# Designing a minibinder for formate dehydrogenase

The target is formate dehydrogenase from Bacillaceae.

Target sequence: MNELLFKHFEVARNYTLKNVEKLEEAVVDVQPEGFNNTIHWHIGHMLTVTEQFMFGYPQKSNHLPANYLELFGNGTKPADWQGEVPAVAVLTEQLKEQLERIKQIPVESFAAKLKTPFLGQETFGELANFAIFHETLHLGQVSAMRRVINSTLVK

Starting binder sequence: MSDDPDDLSPFLRREFEEILVEFFSHPELGPELRAFYRSMLARGKIPYPSQREVVERALARVD

In silico complex, binder last:
Amino acid sequence: MNELLFKHFEVARNYTLKNVEKLEEAVVDVQPEGFNNTIHWHIGHMLTVTEQFMFGYPQKSNHLPANYLELFGNGTKPADWQGEVPAVAVLTEQLKEQLERIKQIPVESFAAKLKTPFLGQETFGELANFAIFHETLHLGQVSAMRRVINSTLVK
Amino acid sequence: MSDDPDDLSPFLRREFEEILVEFFSHPELGPELRAFYRSMLARGKIPYPSQREVVERALARVD
């Protein structure tokens, strides 16, 4: 399980990076009809929530810029953004660096019981698997948004 | 939760499903990932019904 978890994280994050690196700047800040956020937000959300699960649960991690929770955390949206927002290229590099940091987590850590369970996840390993699942779900939204946006922009 | 997929259209769920099929079809890891996701379903570790349905459909398509 624990070795599969690292391989799963790597496969999932590399798939995310392949899809994100193809995005054109014209599409990342468009909010298509029927969607709550933008692709830009979803990329930041993946990074920020994974950071909190892997390095800051239940406490906040200090590794990412402090304002990322206010920009990309649960309950945030692009309509409320104030000031500068990191570019997708910056977030993409941070996703790459985060994977390398995740790979350095001692494998023994994943058996540890969470002090506060999260949505039925009771160990750190279960929370890590949920983080992969959560990233995959948001990548699906990015993929769907890209298809809709491209159909409207090209036309 | 802000990432609850119950607000997702069927189109959004199809894109999520396609990504899972990609993982479950992985040449080296596919069999282990499929077994792991079946275990997650059996242990109730996927909390939302719509997510469980997508996982079940993705598993069925690869097997």

All structures and binding outcomes here are computed predictions, not measurements.

## The binder's N-terminus and first helix

Step 1: Would I regret ordering the binder with Met1Leu and Glu22Asp?

Prediction: No, binding improves, and this variant becomes the incumbent, the design that later substitutions build on. Leu1 gives up methionine's contact with target Phe118. In the first helix, Asp22 still rests against target Tyr15 and adds a hydrogen bond to it. That bond may explain the gain, though neither substitution is tested alone.

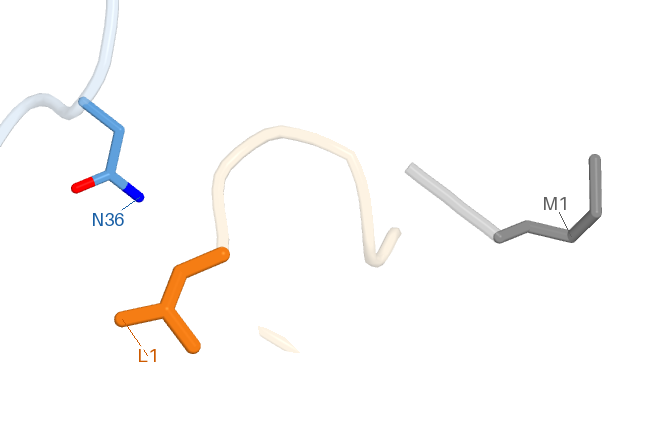
Met1Leu near target Asn36, with the old binder overlaid on the new pose (old side chain gray, new orange, target blue). Here and below, any dashes link polar atoms that lie close in one sampled model; the text counts only contacts that most of the models share.

Step 2: Are Leu8Lys, Phe23Leu and Glu32Ala together a gain or a loss for binding?

Prediction: A loss, so the incumbent stays. Lys8 loses leucine's hold on target Leu137 and Gln141. Phe23 covers target Val11, Ala12, Tyr15 and Thr136, whereas Leu23 misses Tyr15 and only grazes the others. Ala32 still meets target Leu4. Reduced hydrophobic contact is the likely cost.

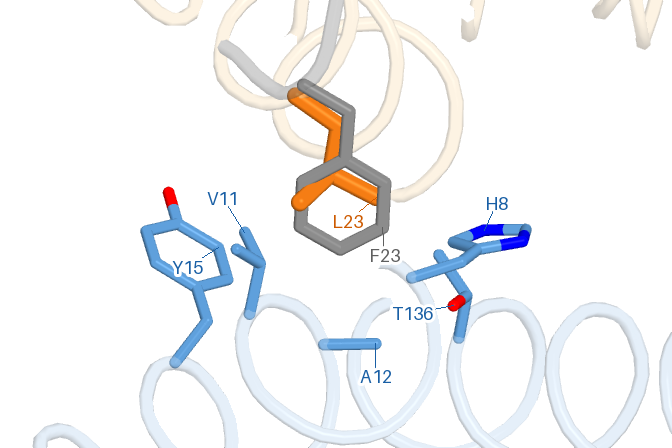
Phe23Leu beside target Val11, Ala12, Tyr15 and Thr136.

Step 3: Is the binder worse than the incumbent after Phe11Glu and Phe16Leu?

Prediction: Yes, far worse, and both are dropped. Glu11 abandons the ring's contacts with target Ala144 and Val148. Leu16 keeps target Leu137 and picks up Gly140, but loses Phe133 and Thr136. This largely nonpolar stretch seems to suit broad aromatic side chains.

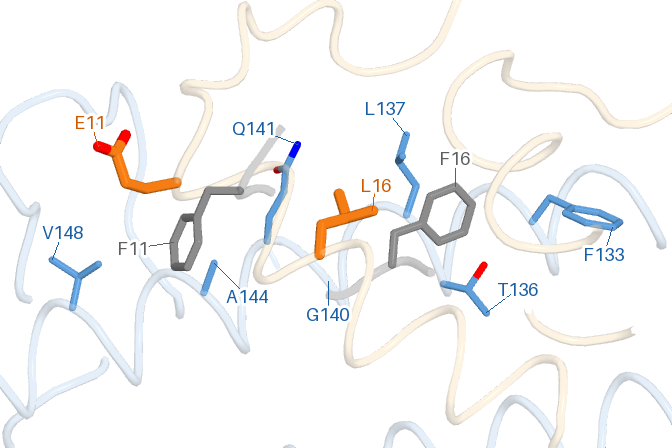
Phe11Glu and Phe16Leu with target Phe133, Thr136, Leu137, Ala144 and Val148.

Step 4: How do Leu1Tyr, Ile19Gln and Glu32Gln affect the favorability of binding?

Prediction: It falls sharply, and the incumbent stands. Tyr1 finds target Phe35, and Gln32 keeps target Leu4. Ile19, however, spans target Tyr15, Thr136 and Leu139, while Gln19 retains only Leu139. A polar amide may fit this patch poorly.

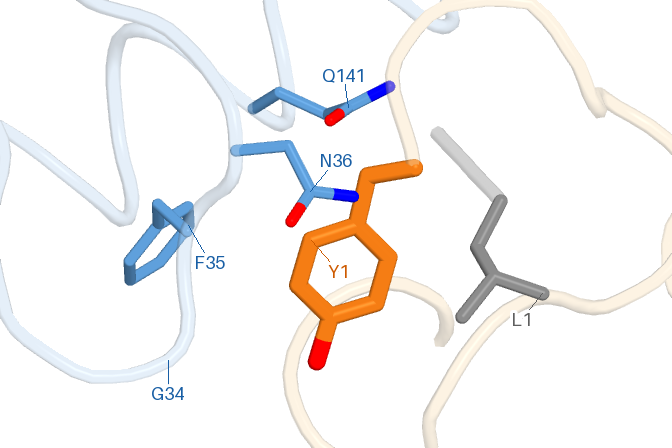
Leu1Tyr near target Phe35 and Gln141, with the old binder overlaid on the new pose.

## The second helix and its neighbors

Step 5: Does the variant with Leu20Met, Asp22Leu and Leu33Gln bind less well than the incumbent?

Prediction: Yes, much less well, so it is discarded. Position 20 only brushes target Thr136 either way, and Leu22 cannot hydrogen-bond to target Tyr15. Gln33 loses target Leu4 and forms a hydrogen bond to target His8, while binder Tyr37 loses its own bond to that histidine. The new bond apparently fails to cover these losses.

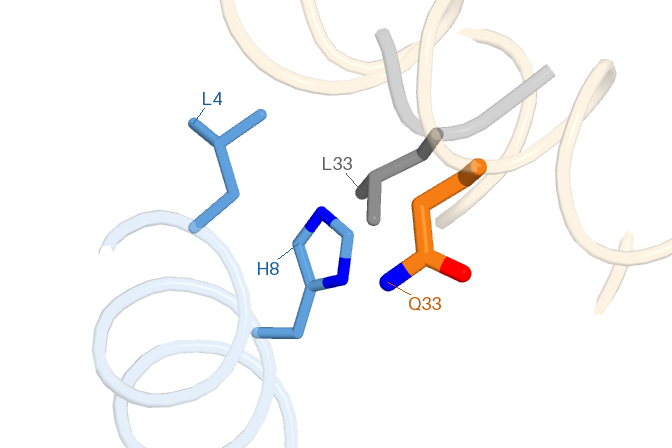
Leu33Gln beside target Leu4 and His8.

Step 6: Would I regret ordering Leu29Phe, Leu33Asn and Ile46Arg?

Prediction: Probably; binding gets far worse, and none is kept. In the incumbent, Leu29 touches target Lys7, Leu33 touches target Leu4 and His8, and Ile46 touches target Phe133. The variant cannot be placed reliably on the target, so its contacts offer no explanation.

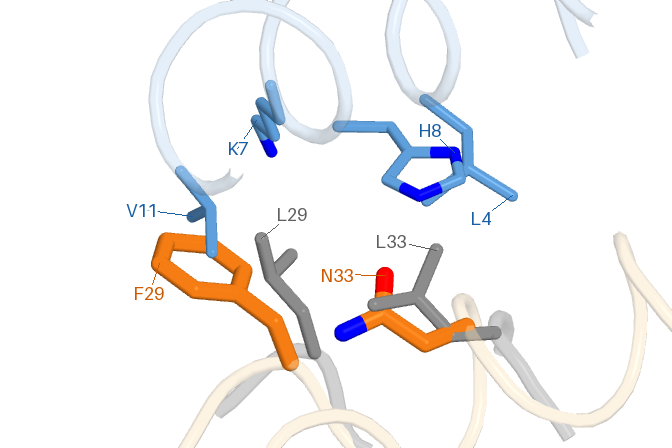
Leu29Phe and Leu33Asn near target Leu4, Lys7 and His8, with the variant overlaid on the earlier pose.

Step 7: Is Phe16Tyr with Leu29Ala a gain or a loss?

Prediction: A large loss, leaving the incumbent in place. Tyr16 keeps target Phe133, Thr136 and Leu137, and Ala29 keeps target Lys7, so the local contacts do not explain it. Elsewhere, binder Glu32 gains a salt bridge to Lys7, but binder Glu15 loses its close fit against target Gly140, Ser143 and Arg147. Perhaps the added hydroxyl unsettles the first helix.

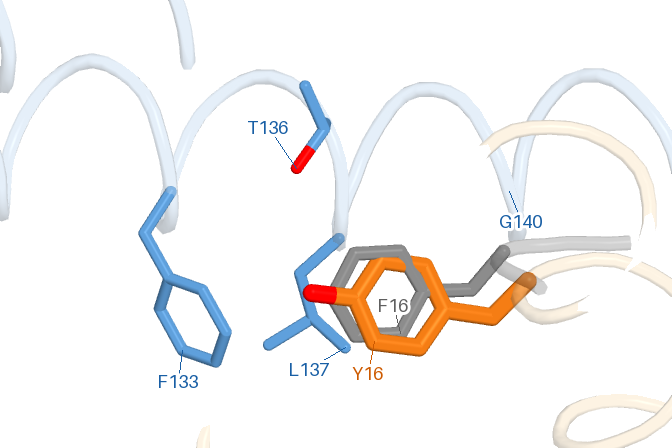
Phe16Tyr among target Phe133, Thr136, Leu137 and Gly140.

Step 8: Is the binder worse after Leu1Ala, Glu32Gln and Tyr37Trp?

Prediction: Yes, far worse, and the set is rejected. Beforehand, Leu1 has no stable partner, Glu32 meets target Leu4, and Tyr37 lies against target His8 and Phe133. The variant yields no trustworthy binding geometry. Tryptophan may be too bulky here, but that is a guess.

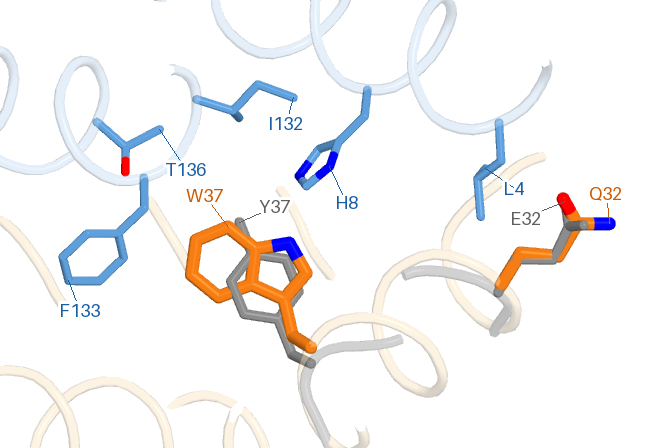
Tyr37Trp and Glu32Gln with target Leu4, His8 and Phe133.

## Around target Gln141 and Arg147

Step 9: How does Leu12Glu affect the favorability of binding?

Prediction: It goes up, and Glu12 joins the incumbent. Like leucine, this first-helix glutamate lies against target Phe35 and Gln141, but its carboxylate also accepts a hydrogen bond from Gln141. That bond is a plausible reason, although it does not persist in later models.

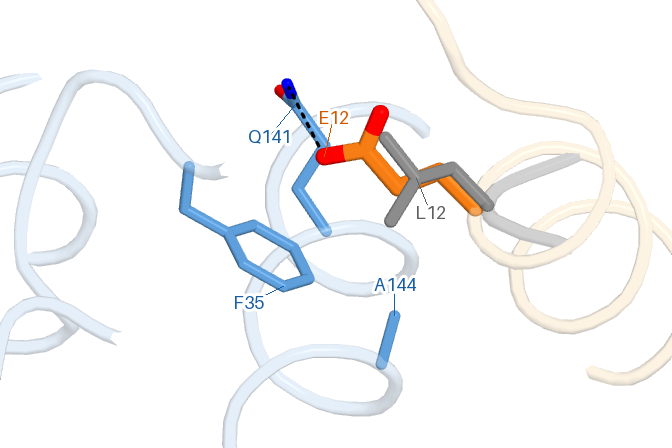
Leu12Glu beside target Phe35, Gln141 and Ala144.

Step 10: Does the variant with Glu15Tyr, Ile19Met and Tyr37Phe bind less well than the incumbent?

Prediction: Yes, by a wide margin, so it is set aside. Tyr15 on the binder still touches target Ala144 and Arg147, but lacks glutamate's salt bridge to Arg147 and hydrogen bond to target Ser143. Met19 keeps isoleucine's partners and adds target Gly140, while Phe37 loses target His8. The missing polar interactions probably matter most.

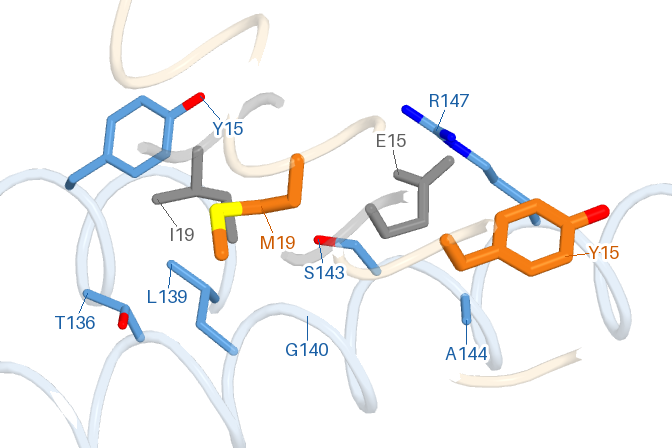
Glu15Tyr and Ile19Met with target Tyr15, Leu139, Ser143 and Arg147.

Step 11: Is Glu15Arg with Tyr37Phe something I'd regret ordering?

Prediction: Probably; binding is much worse, and neither carries forward. No dependable pose emerges, so only chemistry can suggest why. Arg15 would put a positive charge near target Arg147, glutamate's former partner, and Phe37 has no hydroxyl to offer target His8.

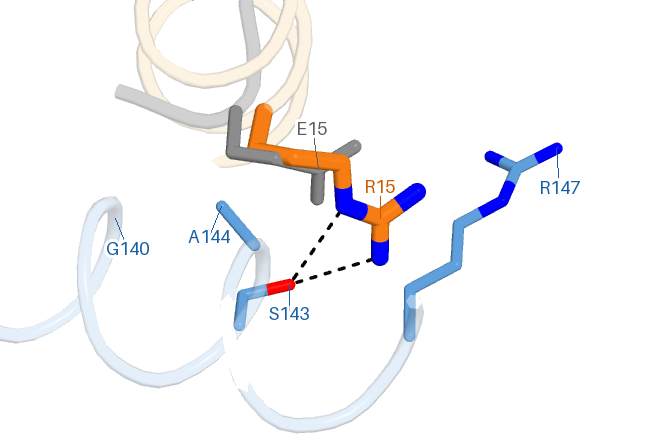
Glu15Arg with target Gly140, Ser143, Ala144 and Arg147.

## Around target His8 and Asn129, and across to Phe35

Step 12: Do Ser9Thr, Phe36Leu and Val55Ala add up to a gain or a loss?

Prediction: A gain, and all three enter the incumbent. Position 9 has no lasting target contact either way, and Ala55 gives up target Phe133. In the second helix, Leu36 keeps target Leu4 and Asn129 and trades target Met1 for His8. Binder Met40 and Lys45 also settle against target Asn129 and Gln121, respectively. Smaller side chains may let the binder seat better, though no single substitution can be credited.

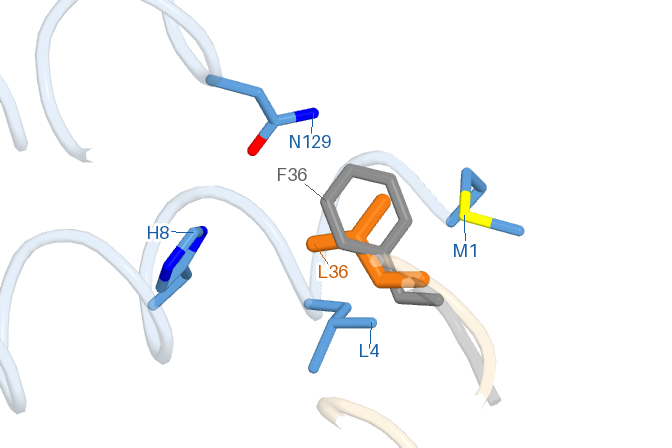
Phe36Leu among target Met1, Leu4, His8 and Asn129.

Step 13: Is the binder worse than the incumbent after Tyr37Phe alone?

Prediction: Yes, it binds worse, so Tyr37 stays. The ring still meets target Phe133, but both the hydrogen bond and the packing with target His8 disappear. Binder Leu36 also loses target Leu4 and His8. New contacts elsewhere do not appear to compensate, which suggests the hydroxyl helps anchor this helix.

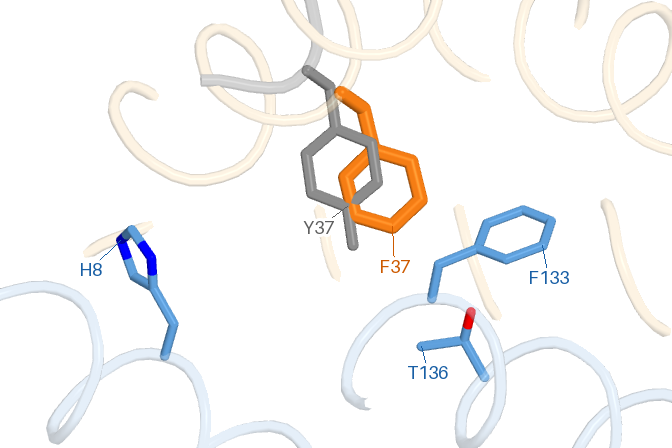
Tyr37Phe beside target His8, Phe133 and Thr136.

Step 14: How does Met40Gln affect the favorability of binding?

Prediction: It is essentially unaffected, and the incumbent keeps Met40. Methionine rests on target Asn129, which glutamine only skims. Binder Glu12 and Leu36 also shed some contact, with little apparent cost. Position 40 seems to contribute little.

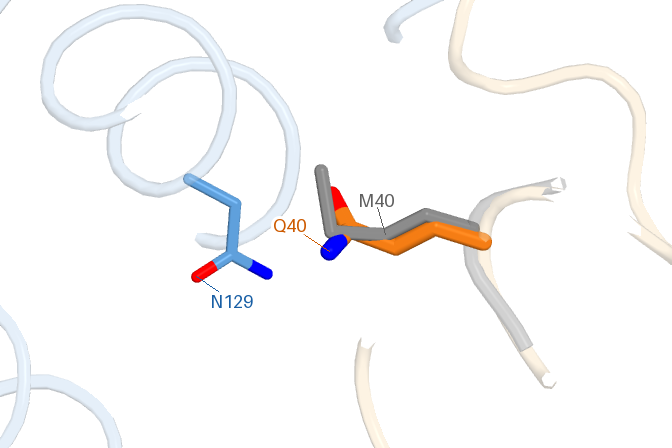
Met40Gln next to target Asn129.

Step 15: Does the variant with Glu12Asp and Tyr37Phe bind less well?

Prediction: Yes, far less well, and it is dropped. The shorter Asp12 scarcely reaches glutamate's partners, target Phe35 and Gln141, and Phe37 again loses target His8. Binder Lys45 also loses its salt bridge to target Glu122. The drop exceeds that of Tyr37Phe alone, suggesting that reach matters at position 12.

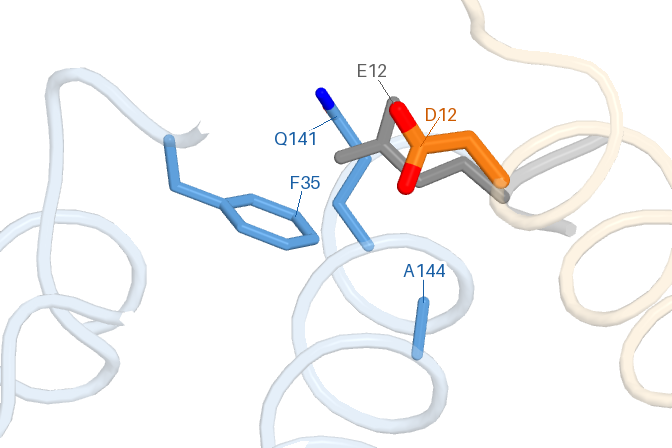
Glu12Asp beside target Phe35, Gln141 and Ala144.

Step 16: Would I regret ordering Leu1Ile, Leu36Ile and Tyr37Lys?

Prediction: Probably; binding gets worse, and the incumbent holds. Ile1 loses a faint contact with target Asn74. Ile36 keeps target Leu4 but not His8 or Asn129, and Lys37 keeps only target Phe133. Letting go of His8 at both positions is a likely cause.

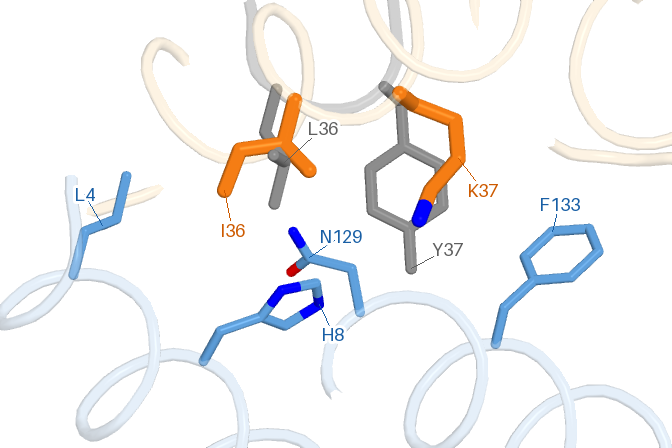
Leu36Ile and Tyr37Lys with target Leu4, His8, Asn129 and Phe133.

## The whole interface

The best design comes from step 12 and is predicted to bind far better than the start. It carries Met1Leu, Ser9Thr, Leu12Glu, Glu22Asp, Phe36Leu and Val55Ala.

Final binder sequence: LSDDPDDLTPFERREFEEILVDFFSHPELGPELRALYRSMLARGKIPYPSQREVAERALARVD

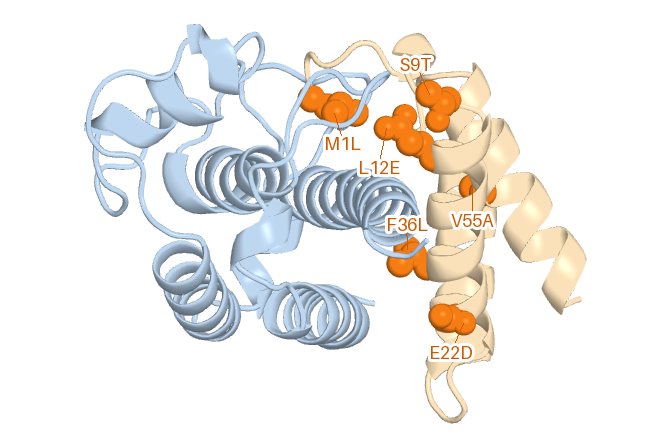
The final complex, with the target pale blue, the binder pale orange and the side chains that differ from the start as orange spheres.

The predictions favor a hydrophobic strip made of binder Leu8, Phe11, Phe16, Ile19 and Phe23, covering the target helices from Phe133 to Val148 and from Val11 to Tyr15. Leucines at binder positions 29, 33 and 36 extend it toward target Leu4, Lys7 and His8. The evidence for these positions comes from combined substitutions.

Alongside that strip, the models favor polar groups that reach a partner: binder Glu12 at target Gln141, Glu15 at target Ser143 and Arg147, Asp22 at target Tyr15, and Tyr37 at target His8. Single substitutions support Glu12 and Tyr37, and show that position 40 tolerates glutamine.

The predictions argue against making the strip polar, shrinking its first-helix rings, shortening Glu12, replacing the acid at position 15 or removing the hydroxyl of Tyr37.